# A minibinder for a telomere repeat-binding factor dimerisation domain

The surface covered by this binder lay along two helices of the target, the dimerisation domain of a telomere repeat-binding factor from Oncorhynchus. It consisted of leucine, valine and alanine side chains bordered by polar and charged residues.

Target sequence: MEADPNNRTLIITSTTDGNVCFSDVTTVAKRWMIDFSFVSLCQFFKEGKFEEFNQTISTLETIIDGTPHLNTEQRQKRQICGFLARIMHGKHLDVSFDRDERLSPLMSAVGVWASQEETVADDTLFQHIANLLYVQSVAVCLEKGNCVLASSALKWLEEECEIPQVSNASAAHI

Starting binder, 64 residues: MMSAKEKIAKKLFKRAIRAAEKGDTEKAYKYLAKIYVVLNNDSDDEEEYEDLEEEVDDDDDDDD

Computed backbone of the complex, before any changes:
């Protein structure tokens, strides 16, 4: 389902000999731009290219701000990009990605990662990355000397961390 | 009932939080590193945590 811009762009579509609707072209162009931005962001993240990543994330956010009706695939890519952005800003405690400004970028990244639990097939990998993000979020607070935030993050980790529950039903049968 | 892993993790969290609240960053890092190791250990075998638990209990006297 696509957003229909009311009557402000009608003139452009009248110059085409084909039966191409302007909204159809816009939809395809937005898909290509989101896909290209996504691949670029993943590559810049992998290479540690902070400035290139931030420029590309700003471009992607501009495209998305004009697109109220993302499909499921595009929403998933947006979530992945948002996760990577939180990681890239992991040492910047003054940056907030949530309405609760007490959440550091890495604390926010934990929440995004948790929402992807059903997408990650390897439960052991999923949990190890979650633990790494939690521990790193506290470590950054300590590195920056923000002991109040470090204490809050530790309490949050203790509460949210599934200190191991009996979840090994398959292990019990082995 | 708490598993051995859960028991040591709760002790480590208590120590790390106390250290952070006191501003003792070095001690907070020490317990945080131990928390990471415990959280990533899949074993509930009490023997895997005995040395760590003894180390944490020995730190109880550091309440200046």

The binder met this surface with its first two helices. Each mutant was built on the best design so far, called the template, and compared with it. All structures and binding effects here came from computation, not experiment.

## Tyr36Asp and Asp62Glu

Binder Tyr36, in helix 2, packed against target Asn131, Leu132 and Val135, while Asp62 lay in a loop without steady target contact. With these mutations, predicted binding suffered badly. No reliable pose emerged, perhaps because this template depended on the ring covering that largely nonpolar patch.

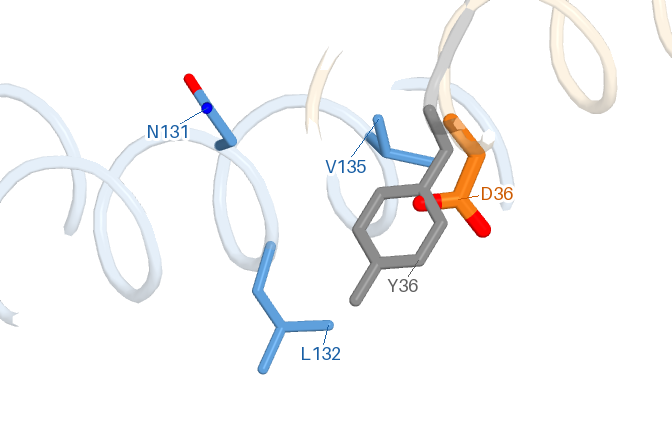
Tyr36Asp beside Asn131, Leu132 and Val135, with the old side chain gray, the new one orange and target residues blue. In every panel, a dashed line is a polar contact in that particular model; the discussion ignores those that don't recur across predictions.

## Tyr29Ile and Leu32Trp

In helix 2, Tyr29 touched target Ala139 and Leu142 and hydrogen-bonded to the backbone of Ala139 and Glu143. Leu32 sat against target Val135, Val138 and Ala139. Predicted affinity afterwards stood far below the template's. The binder could not be placed confidently; tryptophan may have been too bulky for leucine's space.

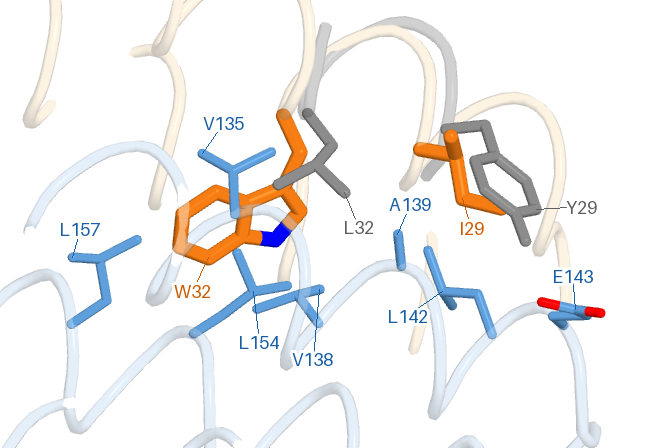
Leu32Trp and Tyr29Ile overlaid on the template pose, near target Val135, Val138, Ala139 and Leu142.

## Glu21Gln, Leu32Met and Tyr36Phe

Glu21, in helix 1, hydrogen-bonded to target Ser151 and formed a salt bridge with Lys155. Leu32 and Tyr36 flanked target Val135. The mutant was predicted to bind much more loosely. Its pose was uncertain, and the losses of a charge, leucine's branched shape and a hydroxyl could not be weighed separately.

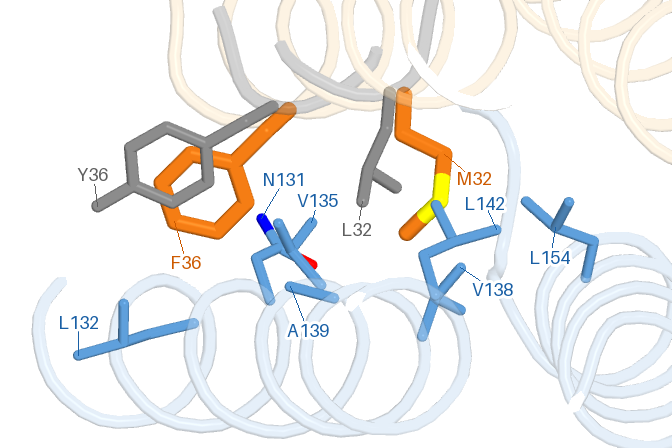
Leu32Met and Tyr36Phe overlaid on the template pose, near target Leu132, Val135 and Val138.

## Lys14Arg, Thr25Ile and Glu53Asp

Thr25, in helix 2, rested on target Leu142. Lys14 in helix 1 and Glu53 in helix 3 had no steady target contacts. The computed outcome was a gain, and this mutant became the template. Ile25 kept Leu142 and added Cys147, while the other two positions stayed clear of the target. A larger nonpolar side chain probably suited this spot, although it was not tested alone.

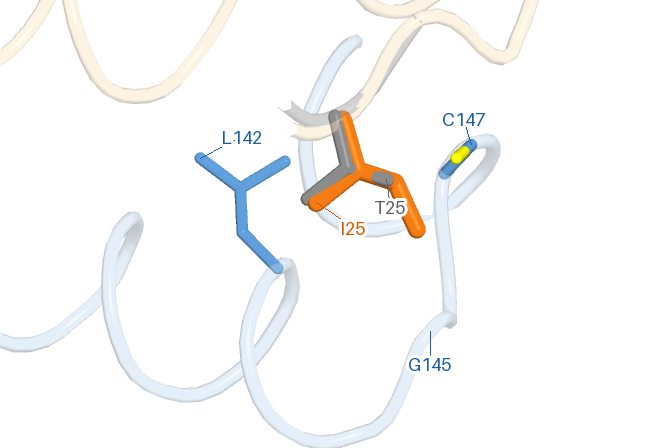
Thr25Ile beside target Leu142, Gly145 and Cys147.

## Ala16Tyr, Ala28Trp and Tyr36Val

Ala16 in helix 1 touched target Leu154, Ala28 in helix 2 touched Leu142, and Tyr36 covered Leu132 and Val135. Modelled binding deteriorated sharply. There was no dependable pose. Large rings in place of two close-fitting alanines may have held the helices off the target.

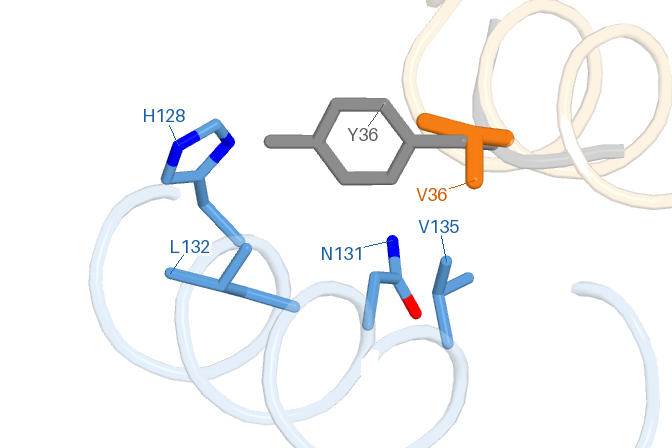
Tyr36Val overlaid on the template pose, near target Asn131, Leu132 and Val135.

## Ile25Thr and Asn40Thr

Ile25 contacted target Leu142 and Cys147, and Asn40, in helix 2, hydrogen-bonded to His128 and Asn131. Expected affinity came out below the template's. Thr25 retained only Leu142, and Thr40 merely grazed Asn131. Reduced packing and lost hydrogen bonds could both have contributed.

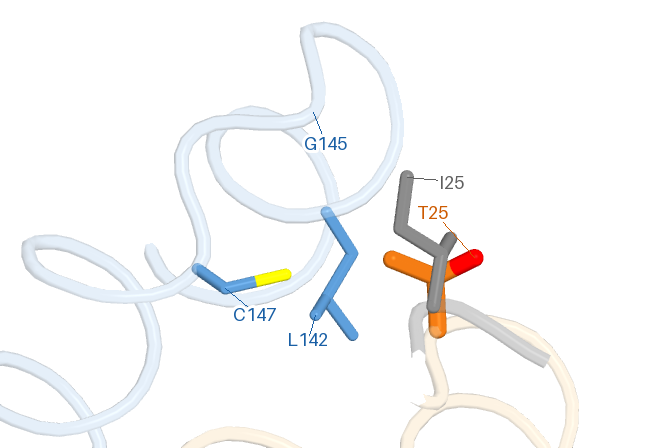
Ile25Thr beside target Leu142, Gly145 and Cys147.

## Lys5Ile, Glu21Tyr and Leu32Lys

Lys5, in helix 1, leaned on target Ile163, Glu21 paired with Lys155, and Leu32 lay against Val135, Val138 and Ala139. With all three replaced, the binder was predicted to hold far less tightly. No convincing pose remained. Burying lysine's charge among nonpolar residues was a likely cost, possibly compounded by losing the salt bridge.

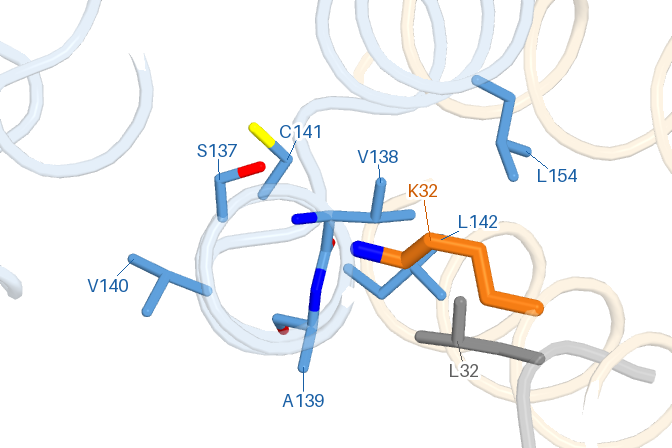
Leu32Lys overlaid on the template pose, near target Val138, Ala139 and Leu142.

## Ala16Glu, Tyr36Phe and Asn40Glu

Ala16 met target Leu154, Tyr36 met Leu132 and Val135, and Asn40 bonded to His128 and Asn131. The predicted result was a heavy loss. The placement was unreliable, plausibly because Glu16 brought bulk and charge against a leucine. Glu40 also lacked asparagine's side-chain hydrogen-bond donor.

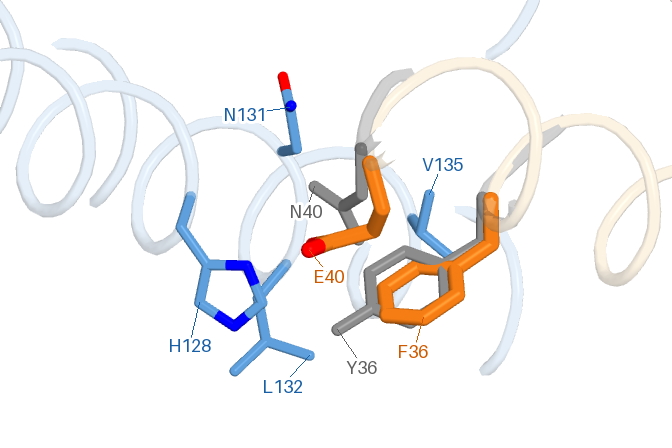
Tyr36Phe and Asn40Glu overlaid on the template pose, near target His128, Asn131, Leu132 and Val135.

## Ala16Ile and Asn40Tyr

These mutations enlarged Ala16, which touched target Leu154, and Asn40, the partner of His128 and Asn131. Computed binding suffered greatly, and no trustworthy pose was found. Isoleucine is nonpolar, so any problem at position 16 was more likely size than polarity, though Tyr40 could also have been responsible.

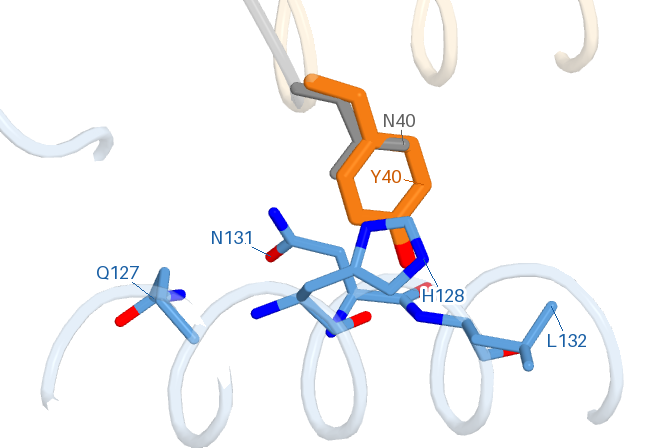
Asn40Tyr overlaid on the template pose, near target His128, Asn131 and Leu132.

## Lys5Leu, Glu6Pro and Asn40Gly

In helix 1, Lys5 contacted target Ile163, and Glu6 brushed Ile163 and Gln165. Asn40 hydrogen-bonded to target His128 and Asn131. Modelled affinity stood well below the template's. The binder found no settled position. Proline and glycine both tend to destabilise helices, and glycine also removed the bonding side chain.

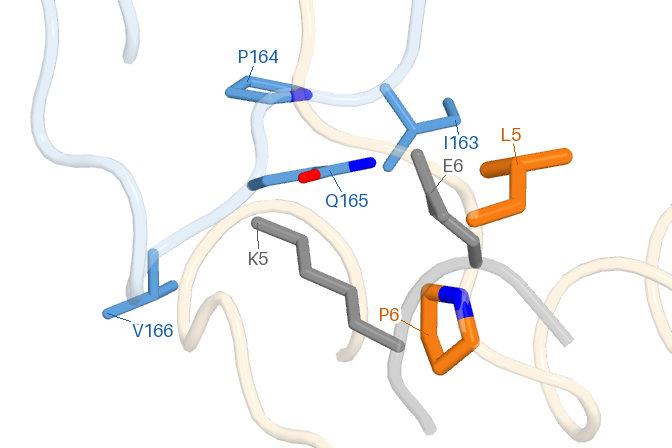
Lys5Leu and Glu6Pro overlaid on the template pose, near target Ile163, Pro164 and Gln165.

## Ala20Ser and Glu21Phe

Ala20, in helix 1, sat against target Ser151, and Glu21 formed its salt bridge with Lys155. This mutant was expected to bind much more loosely. It had no credible pose. A phenyl ring may have suited this polar edge poorly, and serine is less helix-friendly than alanine.

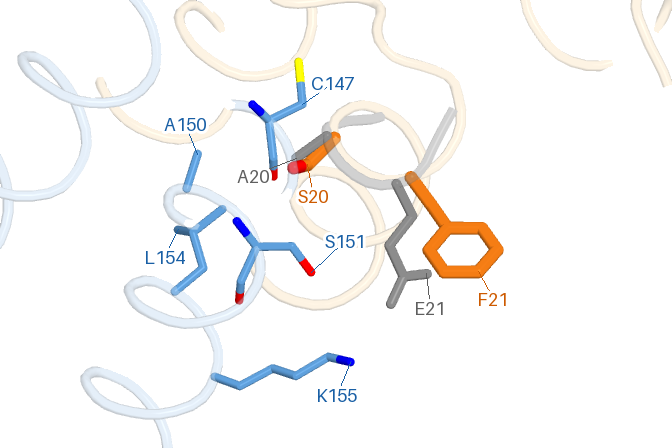
Ala20Ser and Glu21Phe overlaid on the template pose, near target Cys147, Ser151 and Lys155.

## Lys5Pro, Ala28Leu and Asp42Glu

Lys5 touched target Ile163 and Ala28 touched Leu142, while loop residue Asp42 had no steady partner. Against the template, the computed outcome was a large loss. The pose was again unresolved. Leucine may have overfilled alanine's space, or proline may have disturbed helix 1.

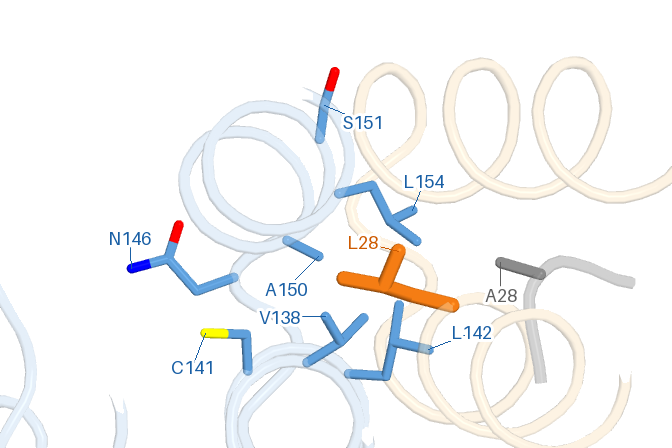
Ala28Leu overlaid on the template pose, near target Val138, Leu142 and Leu154.

## Asn40Leu and Ser43Asp

Asn40 hydrogen-bonded to target His128 and Asn131, and Ser43 lay in a loop without steady target contact. Predicted binding fell steeply. The pose shifted, with Leu40 only skimming His128 and Asp43 still unengaged. Leucine's side chain cannot hydrogen-bond, which probably loosened this end of the template's interface.

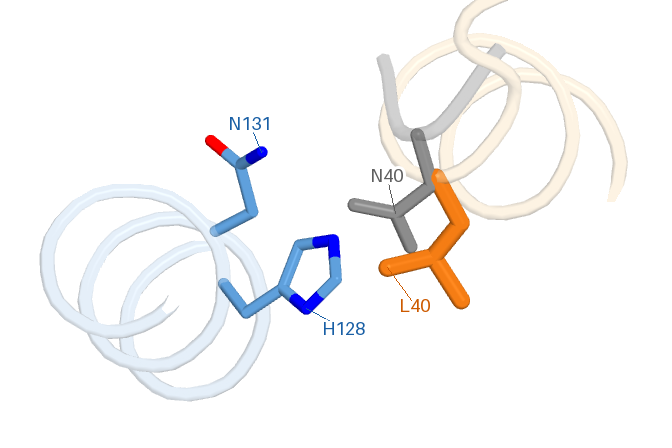
Asn40Leu beside target His128 and Asn131.

## Phe13Ala and Tyr29Met

Phe13, in helix 1, packed against target Leu154, Leu157 and Glu158. Tyr29 touched target Ala139 and Leu142 and bonded to the backbone of Ala139 and Glu143. Predicted affinity stood above the template's, so both mutations were carried forward.

Ala13 retained Leu157 and Glu158, and Met29 lay against Ala139, Leu142 and Glu143 without the hydrogen bonds. Binder Glu6 and Lys10 reached target Cys161, and Lys10 also met Glu158. The Glu21 salt bridge disappeared, as did the contacts of Ala20 with Ser151 and Ile25 with Cys147. Removing the ring may have let helix 1 settle closer, but neither mutation was tested alone.

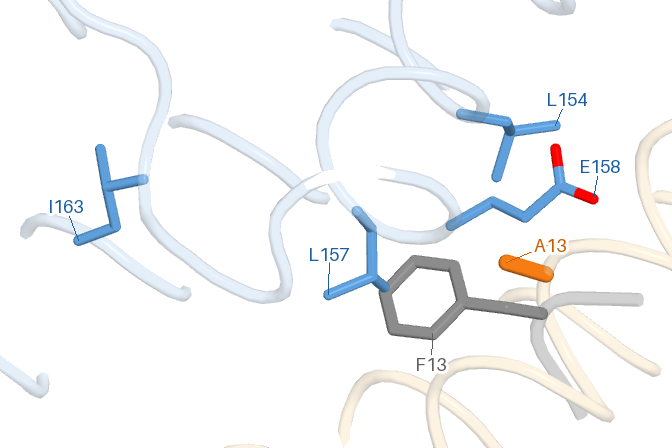
Phe13Ala beside target Leu154, Leu157 and Glu158.

## Ala33Gly, Tyr36Asp and Asp59Ile

Tyr36 covered target Leu132 and Val135, whereas Ala33 in helix 2 and Asp59 in a loop lacked steady target contacts. The mutant was predicted to bind about as before, and the template stayed. Asp36 kept only Val135, and Asn40 lost its bond to Asn131. New salt bridges from binder Lys10 and Arg14 to target Glu160 and Glu158, respectively, may have compensated.

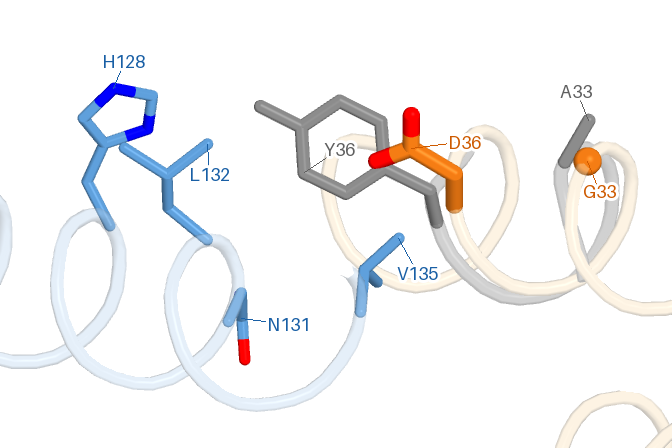
Tyr36Asp and Ala33Gly with target Asn131, Leu132 and Val135.

## Glu21Asp, Asp24Asn and Asp51Glu

Glu21 now only grazed target Ser151 and Lys155. Asp24 in a loop and Asp51 in helix 3 had no steady partners. The modelled outcome was a wash, and the mutations were not kept. Asp21 hydrogen-bonded to Ser151 and Ile25 regained Cys147, while Glu6 lost Cys161. These small changes at the edges seemingly balanced out.

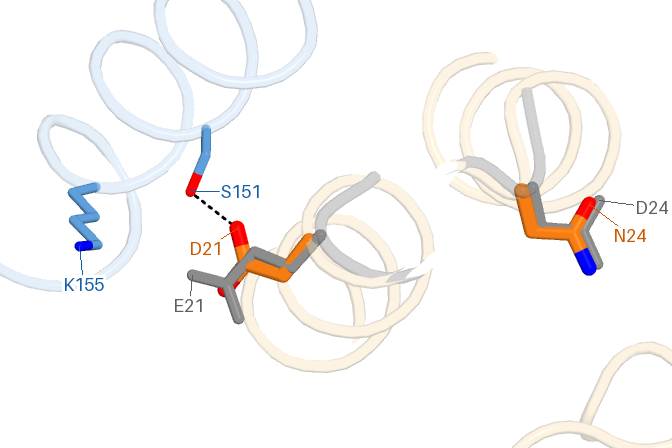
Glu21Asp and Asp24Asn with target Ser151 and Lys155.

## Ile17Val and Leu32Met

Ile17, in helix 1, packed against target Leu154, Lys155 and Glu158, and Leu32 against Val135, Val138 and Ala139. With this pair, computed binding suffered. The binder took a different pose, with Val17 on Val135 and Gln136, and Met32 on Tyr134, Val135 and Val138. Both replacements were nonpolar, suggesting that shape mattered at one or both positions.

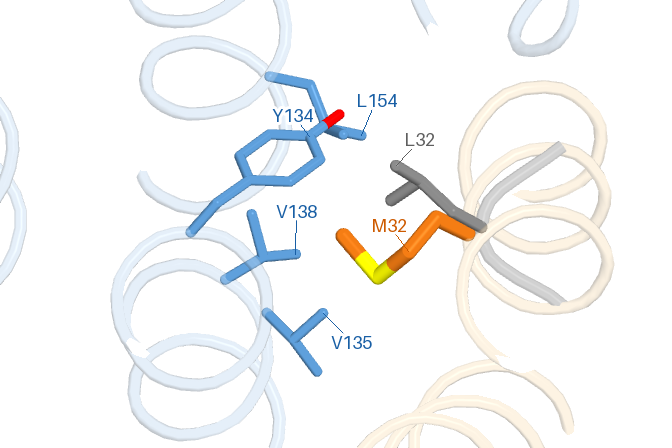
Leu32Met near target Tyr134, Val135 and Val138, with the old binder overlaid on the new pose.

## Glu26Asp and Tyr36Asp

Glu26, in helix 2, had no steady target contact, and Tyr36 lay over Leu132 and Val135. Expected affinity stood roughly level with that of the template, which was retained. Asp36 touched only Val135, and Asn40 lost its bond to Asn131, this time without new salt bridges. Unlike the starting design, this template apparently had enough support elsewhere to spare the ring.

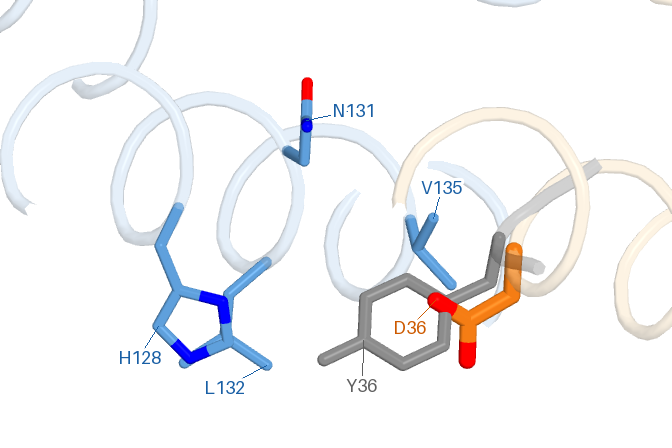
Tyr36Asp beside target Asn131, Leu132 and Val135.

## Ala13Met, Tyr36Asp and Asp53Glu

Ala13 sat against target Leu157 and Glu158, Tyr36 against Leu132 and Val135, and Asp53 had no steady partner. The mutant was predicted to bind more loosely. Met13 touched Glu158 and Cys161, and Asp36 kept Val135. Although the Glu21 salt bridge returned, Glu6 lost Cys161, and Lys10 and Arg14 lost Glu158. Since this template had tolerated Tyr36Asp, the likelier cause was methionine's bulk displacing helix 1.

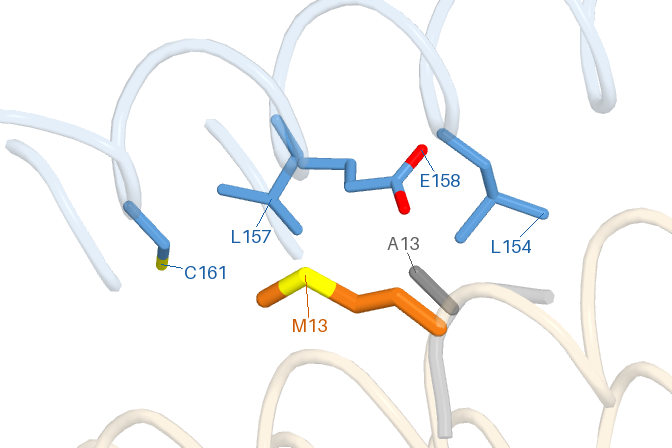
Ala13Met beside target Leu154, Leu157, Glu158 and Cys161.

## The final design

The best design carried Phe13Ala, Lys14Arg, Thr25Ile, Tyr29Met and Glu53Asp. It was predicted to bind far better than the starting binder, with a confidently modelled interface.

Final sequence: MMSAKEKIAKKLARRAIRAAEKGDIEKAMKYLAKIYVVLNNDSDDEEEYEDLDEEVDDDDDDDD

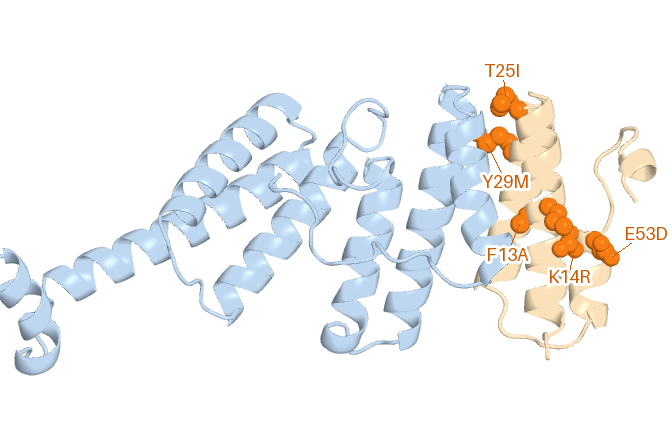
The final complex, with the target pale blue, the binder pale orange and the side chains that differ from the start as orange spheres.

## What the predictions favored

The predictions favored close nonpolar packing from two binder helices. On helix 1, that meant small residues, Ala9, Ala13 and Ala16, against target Leu154 and Leu157, with Ile17 spanning Leu154, Lys155 and Glu158. Lys10 and Arg14 lay against target Glu158. On helix 2, Leu32 fitted against target Val135, Val138 and Ala139, Ile35 met Leu157, and Ile25, Ala28 and Met29 surrounded Leu142.

At the far end, the backbone of binder Leu39 and Asn40 hydrogen-bonded to target Asn131. Every mutant replacing Asn40 fared worse, although the final design could spare that residue's bond, as it could the ring of Tyr36. At position 21, an acidic residue was the safest choice, even though its salt bridge was dispensable.

The predictions argued against bulk at binder positions 13, 16 and 28, any of the tested replacements for Leu32, and proline in helix 1. Because mutations always came in groups, these preferences remained inferences.